# Side-chain preferences of a minibinder against a Cannabis inhibitor I9 domain

The target was an inhibitor I9 domain-containing protein from Cannabis sativa, of which this sequence may represent a single domain.

Target: MAMADENSSSSSIHIIYTEQPPNNEEPKAYHIGILASVLGSEAAAKEALAYSYTNSASGFSAKLTPQQVALLSKDPRVLQVLPNRKMELHSGKNKAIGMLH

The site comprised a patch of strands bearing tyrosines and aliphatic residues, a small polar loop, and a basic loop leading into a helix. The binder, a helical protein of 78 residues, met it with its second, third and fourth helices.

Starting binder: SRRIIRRLKRLSRELLRRMSPSEKLQREIVRRFLEKLESGDYSDDLIQEMFFVLDYPVQKFPDLEKEFEEIFKEWLSQ

A model of the two together, with the target as the first chain:
Amino acid sequence: MAMADENSSSSSIHIIYTEQPPNNEEPKAYHIGILASVLGSEAAAKEALAYSYTNSASGFSAKLTPQQVALLSKDPRVLQVLPNRKMELHSGKNKAIGMLH
Amino acid sequence: SRRIIRRLKRLSRELLRRMSPSEKLQREIVRRFLEKLESGDYSDDLIQEMFFVLDYPVQKFPDLEKEFEEIFKEWLSQ
Repeated sequence: MAMADENSSSSSIHIIYTEQPPNNEEPKAYHIGILASVLGSEAAAKEALAYSYTNSASGFSAKLTPQQVALLSKDPRVLQVLPNRKMELHSGKNKAIGMLH
Repeated sequence: SRRIIRRLKRLSRELLRRMSPSEKLQREIVRRFLEKLESGDYSDDLIQEMFFVLDYPVQKFPDLEKEFEEIFKEWLSQ
């Protein structure tokens, strides 16, 4: 993997699958902790987190640069990192769900 | 919404039939969604999660991808 130039990359949504949270840790807090480890703070992680998956597998989607993806891919808690290729699909429903609340 | 659930079940079953055995994590994810749909143990949160998560495995099968998009459009319109 080539080291990406931070100045040449924009962030985009990725899907990250993780191991199950240990000791019944709250899933969203677990996901924020993993994300914070590559973003540098919990505040940045909360802002980058798009969705936390808890129903079928442990994972989350988040806005990440290629460099951050590379770092997450090396994290032993991370099982798979996938690019989100249907941004309109995810963006449209996220907006609709937000309006319902 | 019963129609959406029926279509998602059918899609999930076909995904499992077609997906490579080597895709263990993705197959397990689809299997767990199908179990929840079949048992009736699902919510809007589960359905939303399916639309985020199944995008990856459906892309391997153009006909299933088309059905997935049609289901998503129907869900958004309700």

All structures and outcomes were computed, and none was measured in an assay. Each design added two binder mutations to the working design, the best found up to that point, and was compared with it.

## The polar loop and the tyrosine patch

Arg32Tyr with Phe51Asn left predicted binding essentially unchanged, and the starting sequence was kept. On helix 2, Tyr32 moved the arginine's hydrogen bond from the backbone of target Ser56 to that of Asn55. On helix 3, Phe51 had only grazed target Leu89, whereas Asn51 hydrogen-bonded to Lys86. The binder shifted and lost some packing elsewhere, so gains and losses may have cancelled.

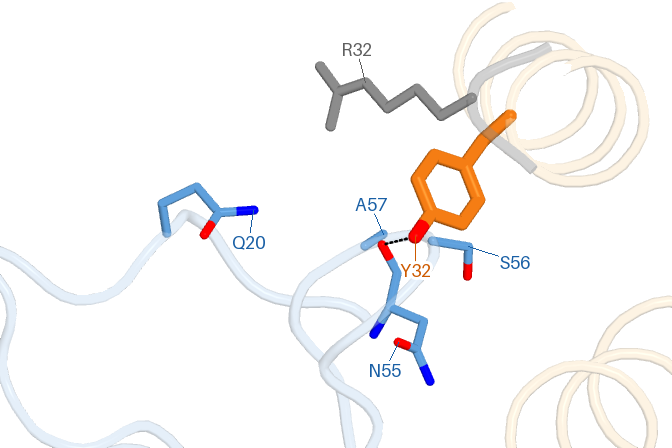
Arg32Tyr near target Asn55 and Ser56, with the old side chain gray, the new one orange and target residues blue. The close-ups each come from a single predicted structure, whose polar contacts are dashed; some don't hold up in repeat predictions, and the text doesn't count them.

Phe52Ile with Phe72Tyr was predicted to strengthen binding, and this became the working design. Ile52, on helix 3, retained the phenylalanine's contacts with target Tyr51, Tyr53 and His90 and added Leu89. Tyr72, on helix 4, lay against target Leu89 as before. The branched isoleucine may have fitted better, but neither mutation was tested alone.

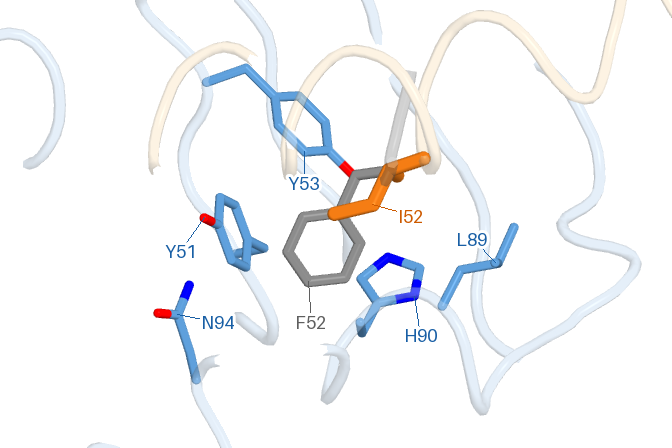
Phe52Ile among target Tyr51, Tyr53, Leu89 and His90.

Gln48Ile and Val53Ile, both on helix 3, weakened predicted binding and were set aside. Position 48 left target Tyr51 for Leu89, while Ile53 added target Tyr53 to the valine's contact with Tyr17. Binder Glu65 lost its salt bridge to target Lys86, which may have offset the extra packing.

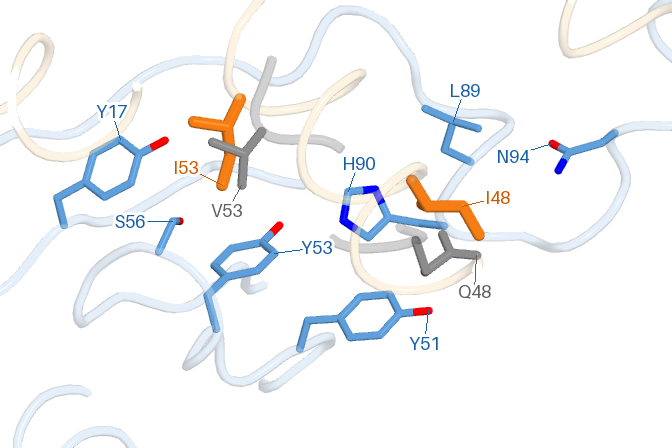
Gln48Ile and Val53Ile with target Tyr17, Tyr51, Tyr53 and Leu89.

Glu49His with Trp75Gln was predicted to weaken binding greatly, and no reliable complex was modelled. From helix 3, Glu49 had hydrogen-bonded to the backbone of target Thr54, Asn55 and Ser56, while Trp75 on helix 4 had rested on target Lys93. A carboxylate can accept several hydrogen bonds from a loop at once, which histidine probably could not reproduce, though losing the tryptophan may also have mattered.

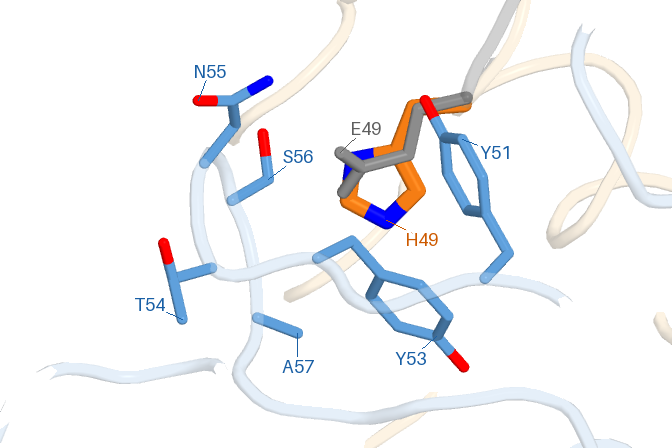
Glu49His beside target Thr54, Asn55, Ser56 and Ala57.

Ser22Glu with Ile52Asp improved predicted binding, and both were carried forward. Loop position 22 made no lasting target contact with either side chain. Asp52 gave up packing on target Tyr51 and Leu89 but hydrogen-bonded to Tyr53, and binder Glu49 gained a bond to the target's Ala57 backbone. A short polar group thus appeared to suit this aromatic neighbourhood, although an indirect effect of Glu22 could not be excluded.

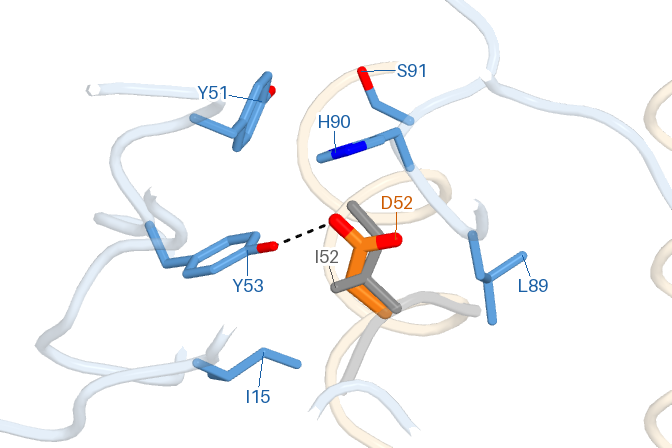
Ile52Asp with target Tyr51, Tyr53, Leu89 and His90.

## The flanks and the basic loop

Leu25Glu with Glu69Asp caused a large loss in predicted binding. Leu25, on helix 2, had covered target Tyr17, Leu79 and Gln80, but glutamate touched only Leu79. On helix 4, Asp69 lost the glutamate's salt bridge to target Lys86. The pair probably placed charge on a nonpolar surface while shortening an acid that needed its reach.

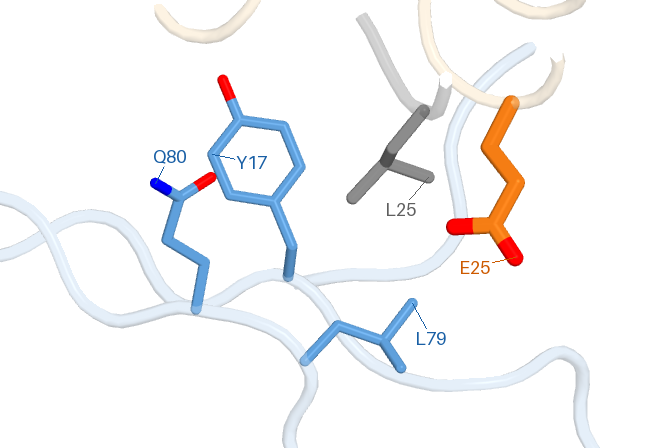
Leu25Glu against target Tyr17, Leu79 and Gln80.

Lys36Arg with Glu65Lys was predicted to weaken binding. Lys36, on helix 2, had hydrogen-bonded to the backbone of target Asn55, which arginine merely brushed. Reversing the charge at position 65 on helix 4 removed a salt bridge to target Arg85, and binder Asp55 lost its bridge to that arginine too, suggesting that the two acids worked together.

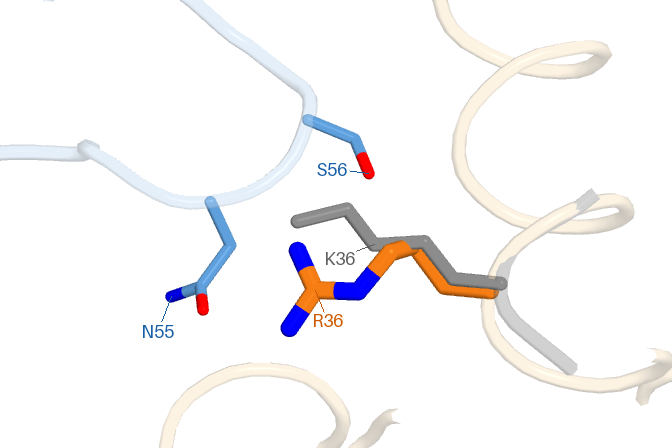
Lys36Arg near target Asn55 and Ser56.

Predicted binding fell steeply with Asp55Gln and Tyr72Thr. On helix 3, Gln55 replaced the salt bridge to target Arg85 with hydrogen bonds to Asn84 and the Arg85 backbone. Thr72 no longer reached target Leu89. Neutral hydrogen bonds apparently did not compensate for losing both a charge pair and a ring.

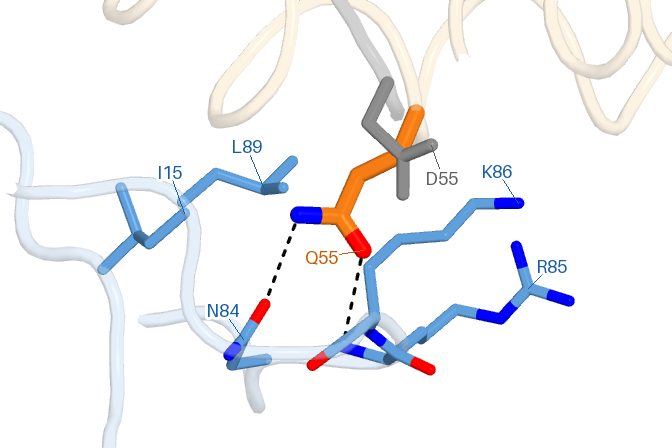
Asp55Gln with target Asn84, Arg85 and Lys86.

Ile29Val with Asp55Lys was also predicted to weaken binding markedly. Val29, on helix 2, kept the contact with target Tyr17. Lys55 instead met target Asn84 and Met87, and neither it nor binder Glu65 bridged to Arg85. A positive charge facing a basic loop was the likelier cause.

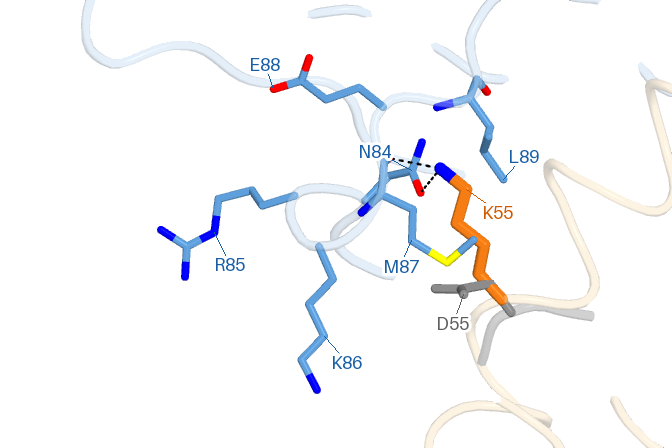
Asp55Lys near target Asn84, Arg85, Lys86 and Met87.

## The central helix and its neighbours

Glu49Gln with Asp55Asn severely weakened predicted binding and left the binder's placement uncertain. The amides preserved size but removed the charges that had faced the target's polar loop and Arg85. Shape alone therefore seemed insufficient for at least one of these positions.

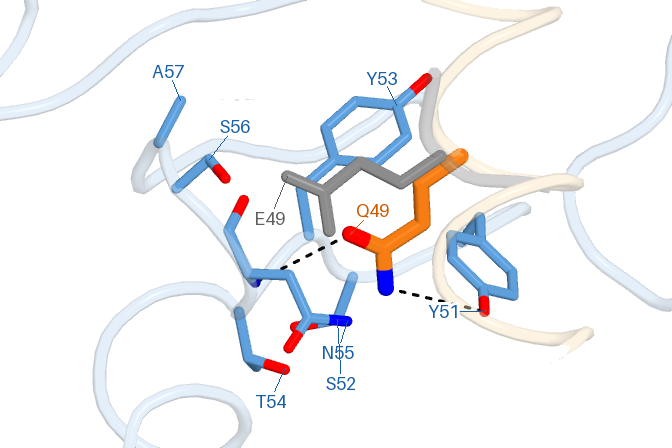
Glu49Gln beside target Thr54, Asn55, Ser56 and Ala57.

Lys36Phe with Glu65Gln lowered predicted binding. Phe36 lay against target Asn55 but could not donate the lysine's hydrogen bond. Gln65 made no persistent contact, and binder Asp55 again lost target Arg85, consistent with a supporting role for the charge at position 65.

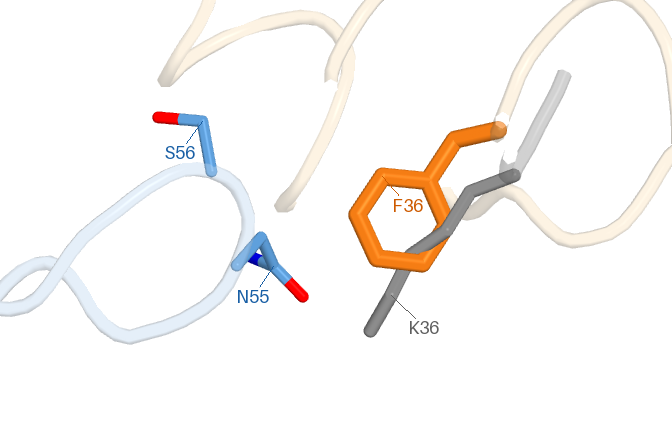
Lys36Phe near target Asn55 and Ser56.

Gln26Asn with Asp52Phe was predicted to weaken binding substantially. The shorter Asn26, on helix 2, lost the hydrogen bond to target Gln80. Restoring Phe52 traded the hydrogen bond to target Tyr53 for packing on Tyr53 and Leu89, and the binder shifted. Either lost bond could have contributed.

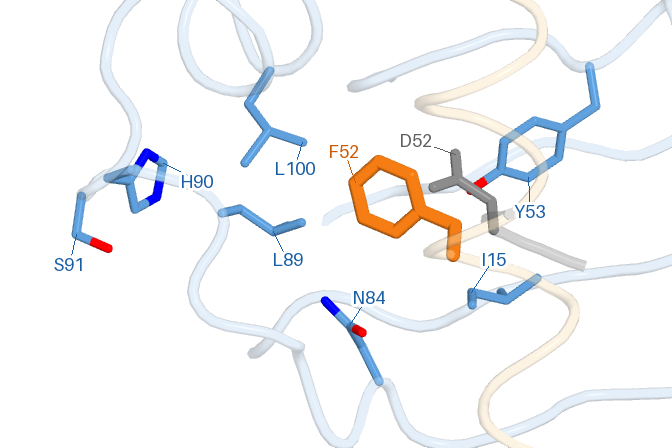
Asp52Phe among target Tyr53, Leu89 and His90.

Glu49His with Tyr72Phe brought a large drop in predicted binding, with no dependable complex. Phenylalanine at position 72 had contacted target Leu89 in the starting design, just as tyrosine did. Suspicion therefore fell mainly on the loss of Glu49 and its hydrogen bonds to the target loop.

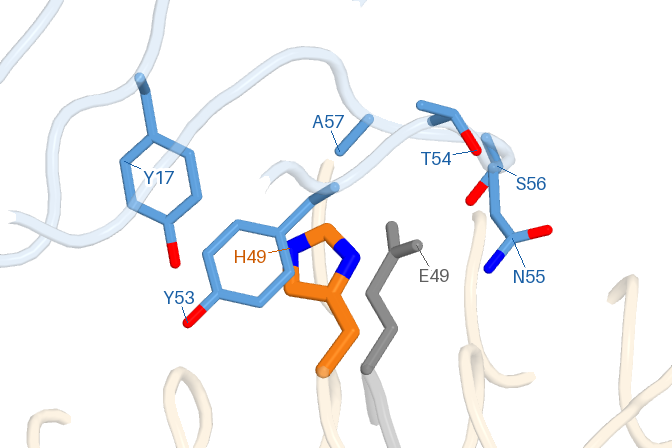
Glu49His with target Tyr53, Thr54, Asn55 and Ser56.

Asp52Gln with Tyr56Leu was expected to weaken binding considerably. Gln52 touched more of the target, adding Tyr51 and Leu89, but lost the hydrogen bond to Tyr53. Leu56, on helix 3, kept target Leu82 and added Ile15, while binder Asp55 lost its bridge to Arg85. Broader packing seemingly did not replace these polar contacts.

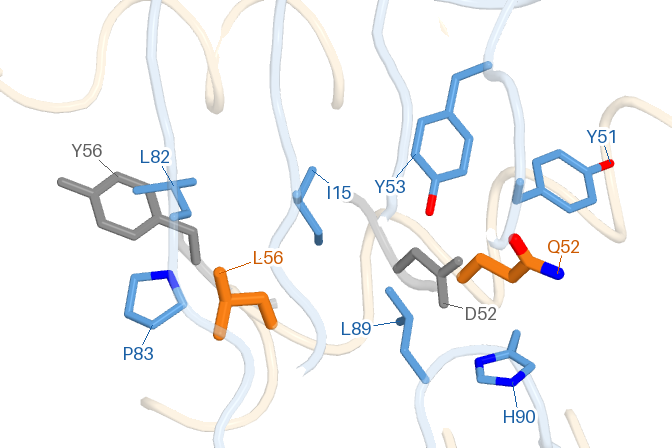
Asp52Gln and Tyr56Leu with target Ile15, Tyr53, Leu82 and Leu89.

Gln48Ile with Val53Ile, now alongside Glu22 and Asp52, was predicted to strengthen binding greatly and became the working design. Gln48 had touched target Ser91 and Lys93, whereas Ile48 lay against Tyr51, Ser91 and Asn94. Ile53 extended from target Tyr17 to Ile15 and Tyr53, and binder Asp55, Phe68 and Glu69 gained contacts with target His90. The same pair had weakened predicted binding alongside Ser22 and Ile52, so the isoleucines perhaps needed their polar neighbour at position 52 to settle favourably.

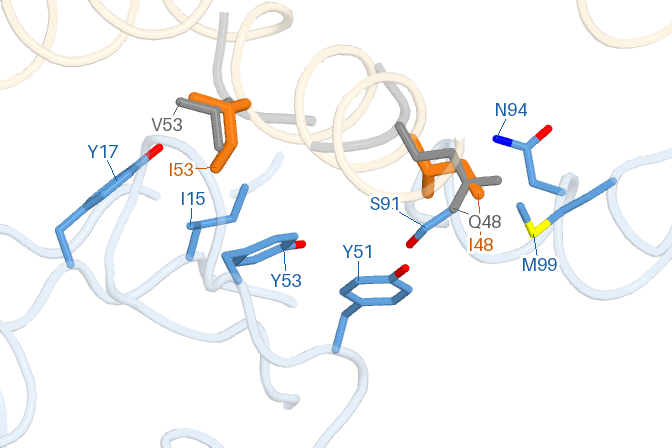
Gln48Ile and Val53Ile among target Ile15, Tyr17, Tyr51, Tyr53, Ser91 and Asn94.

Ile48Met with Glu49Lys sharply weakened predicted binding, and the model found no convincing arrangement. Methionine replaced the branched side chain on target Tyr51, and lysine put a hydrogen-bond donor where the target loop had engaged an acceptor. The latter fitted the pattern of every other Glu49 replacement.

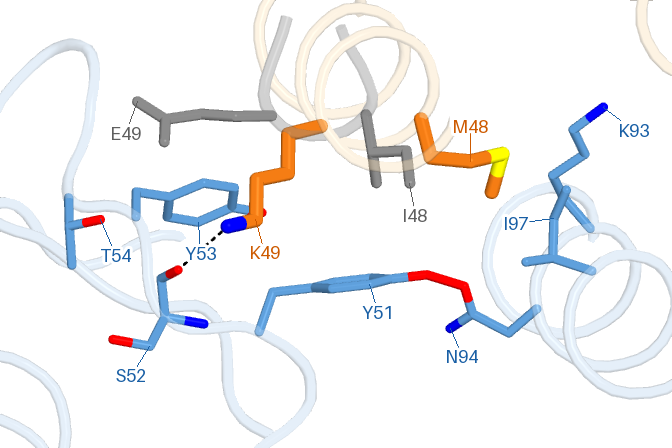
Glu49Lys and Ile48Met near target Tyr51, Tyr53, Thr54 and Asn94.

Phe33Gln with Asp45Tyr was predicted to weaken binding greatly. Gln33, on helix 2, maintained contact with target Ser56. On helix 3, Asp45 had hydrogen-bonded to target Tyr51 and Asn55, which tyrosine scarcely reached, and binder Ile48 lost target Ser91 and Asn94. The bulky ring may have disturbed this end of the helix.

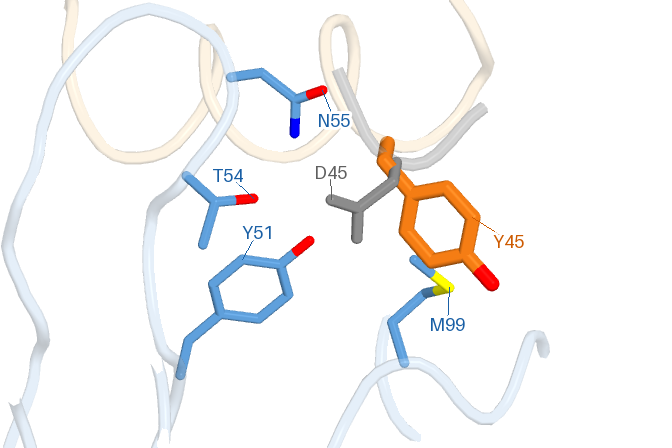
Asp45Tyr near target Tyr51, Thr54 and Asn55.

## What the target favoured

The best design carried Ser22Glu, Gln48Ile, Phe52Asp, Val53Ile and Phe72Tyr. Its interface was modelled with confidence, and it was predicted to bind far more strongly than the start.

Final binder: SRRIIRRLKRLSRELLRRMSPEEKLQREIVRRFLEKLESGDYSDDLIIEMFDILDYPVQKFPDLEKEFEEIYKEWLSQ

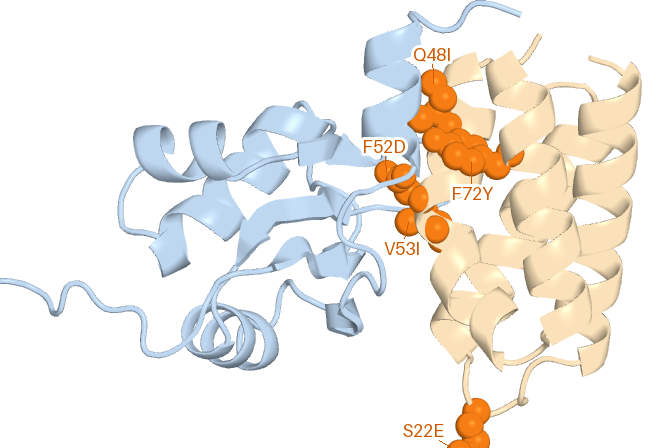
The final complex, with the target pale blue, the binder pale orange and side chains differing from the start as orange spheres.

Because mutations came in pairs, preferences at single positions remained inferences. The predictions most consistently favoured binder Glu49, whose carboxylate engaged the target backbone from Thr54 to Ala57. They also favoured acids at binder positions 55, 65 and 69, facing target Arg85 and Lys86, and short acids at 45 and 52, hydrogen-bonding to target Tyr51 and Tyr53 respectively.

Around these polar contacts, the predictions favoured aliphatic packing by binder Leu25 on target Tyr17 and, with Asp52 present, by isoleucines at 48 and 53 on the tyrosine patch. Binder Gln26 and Lys36 supplied flanking hydrogen bonds, and the ring of Tyr72 lay against target His90 and Lys93. The predictions argued against replacing Glu49, neutralising or reversing the acids facing the basic loop, shortening side chains that reached across the interface, and exchanging the short acids for bulkier groups.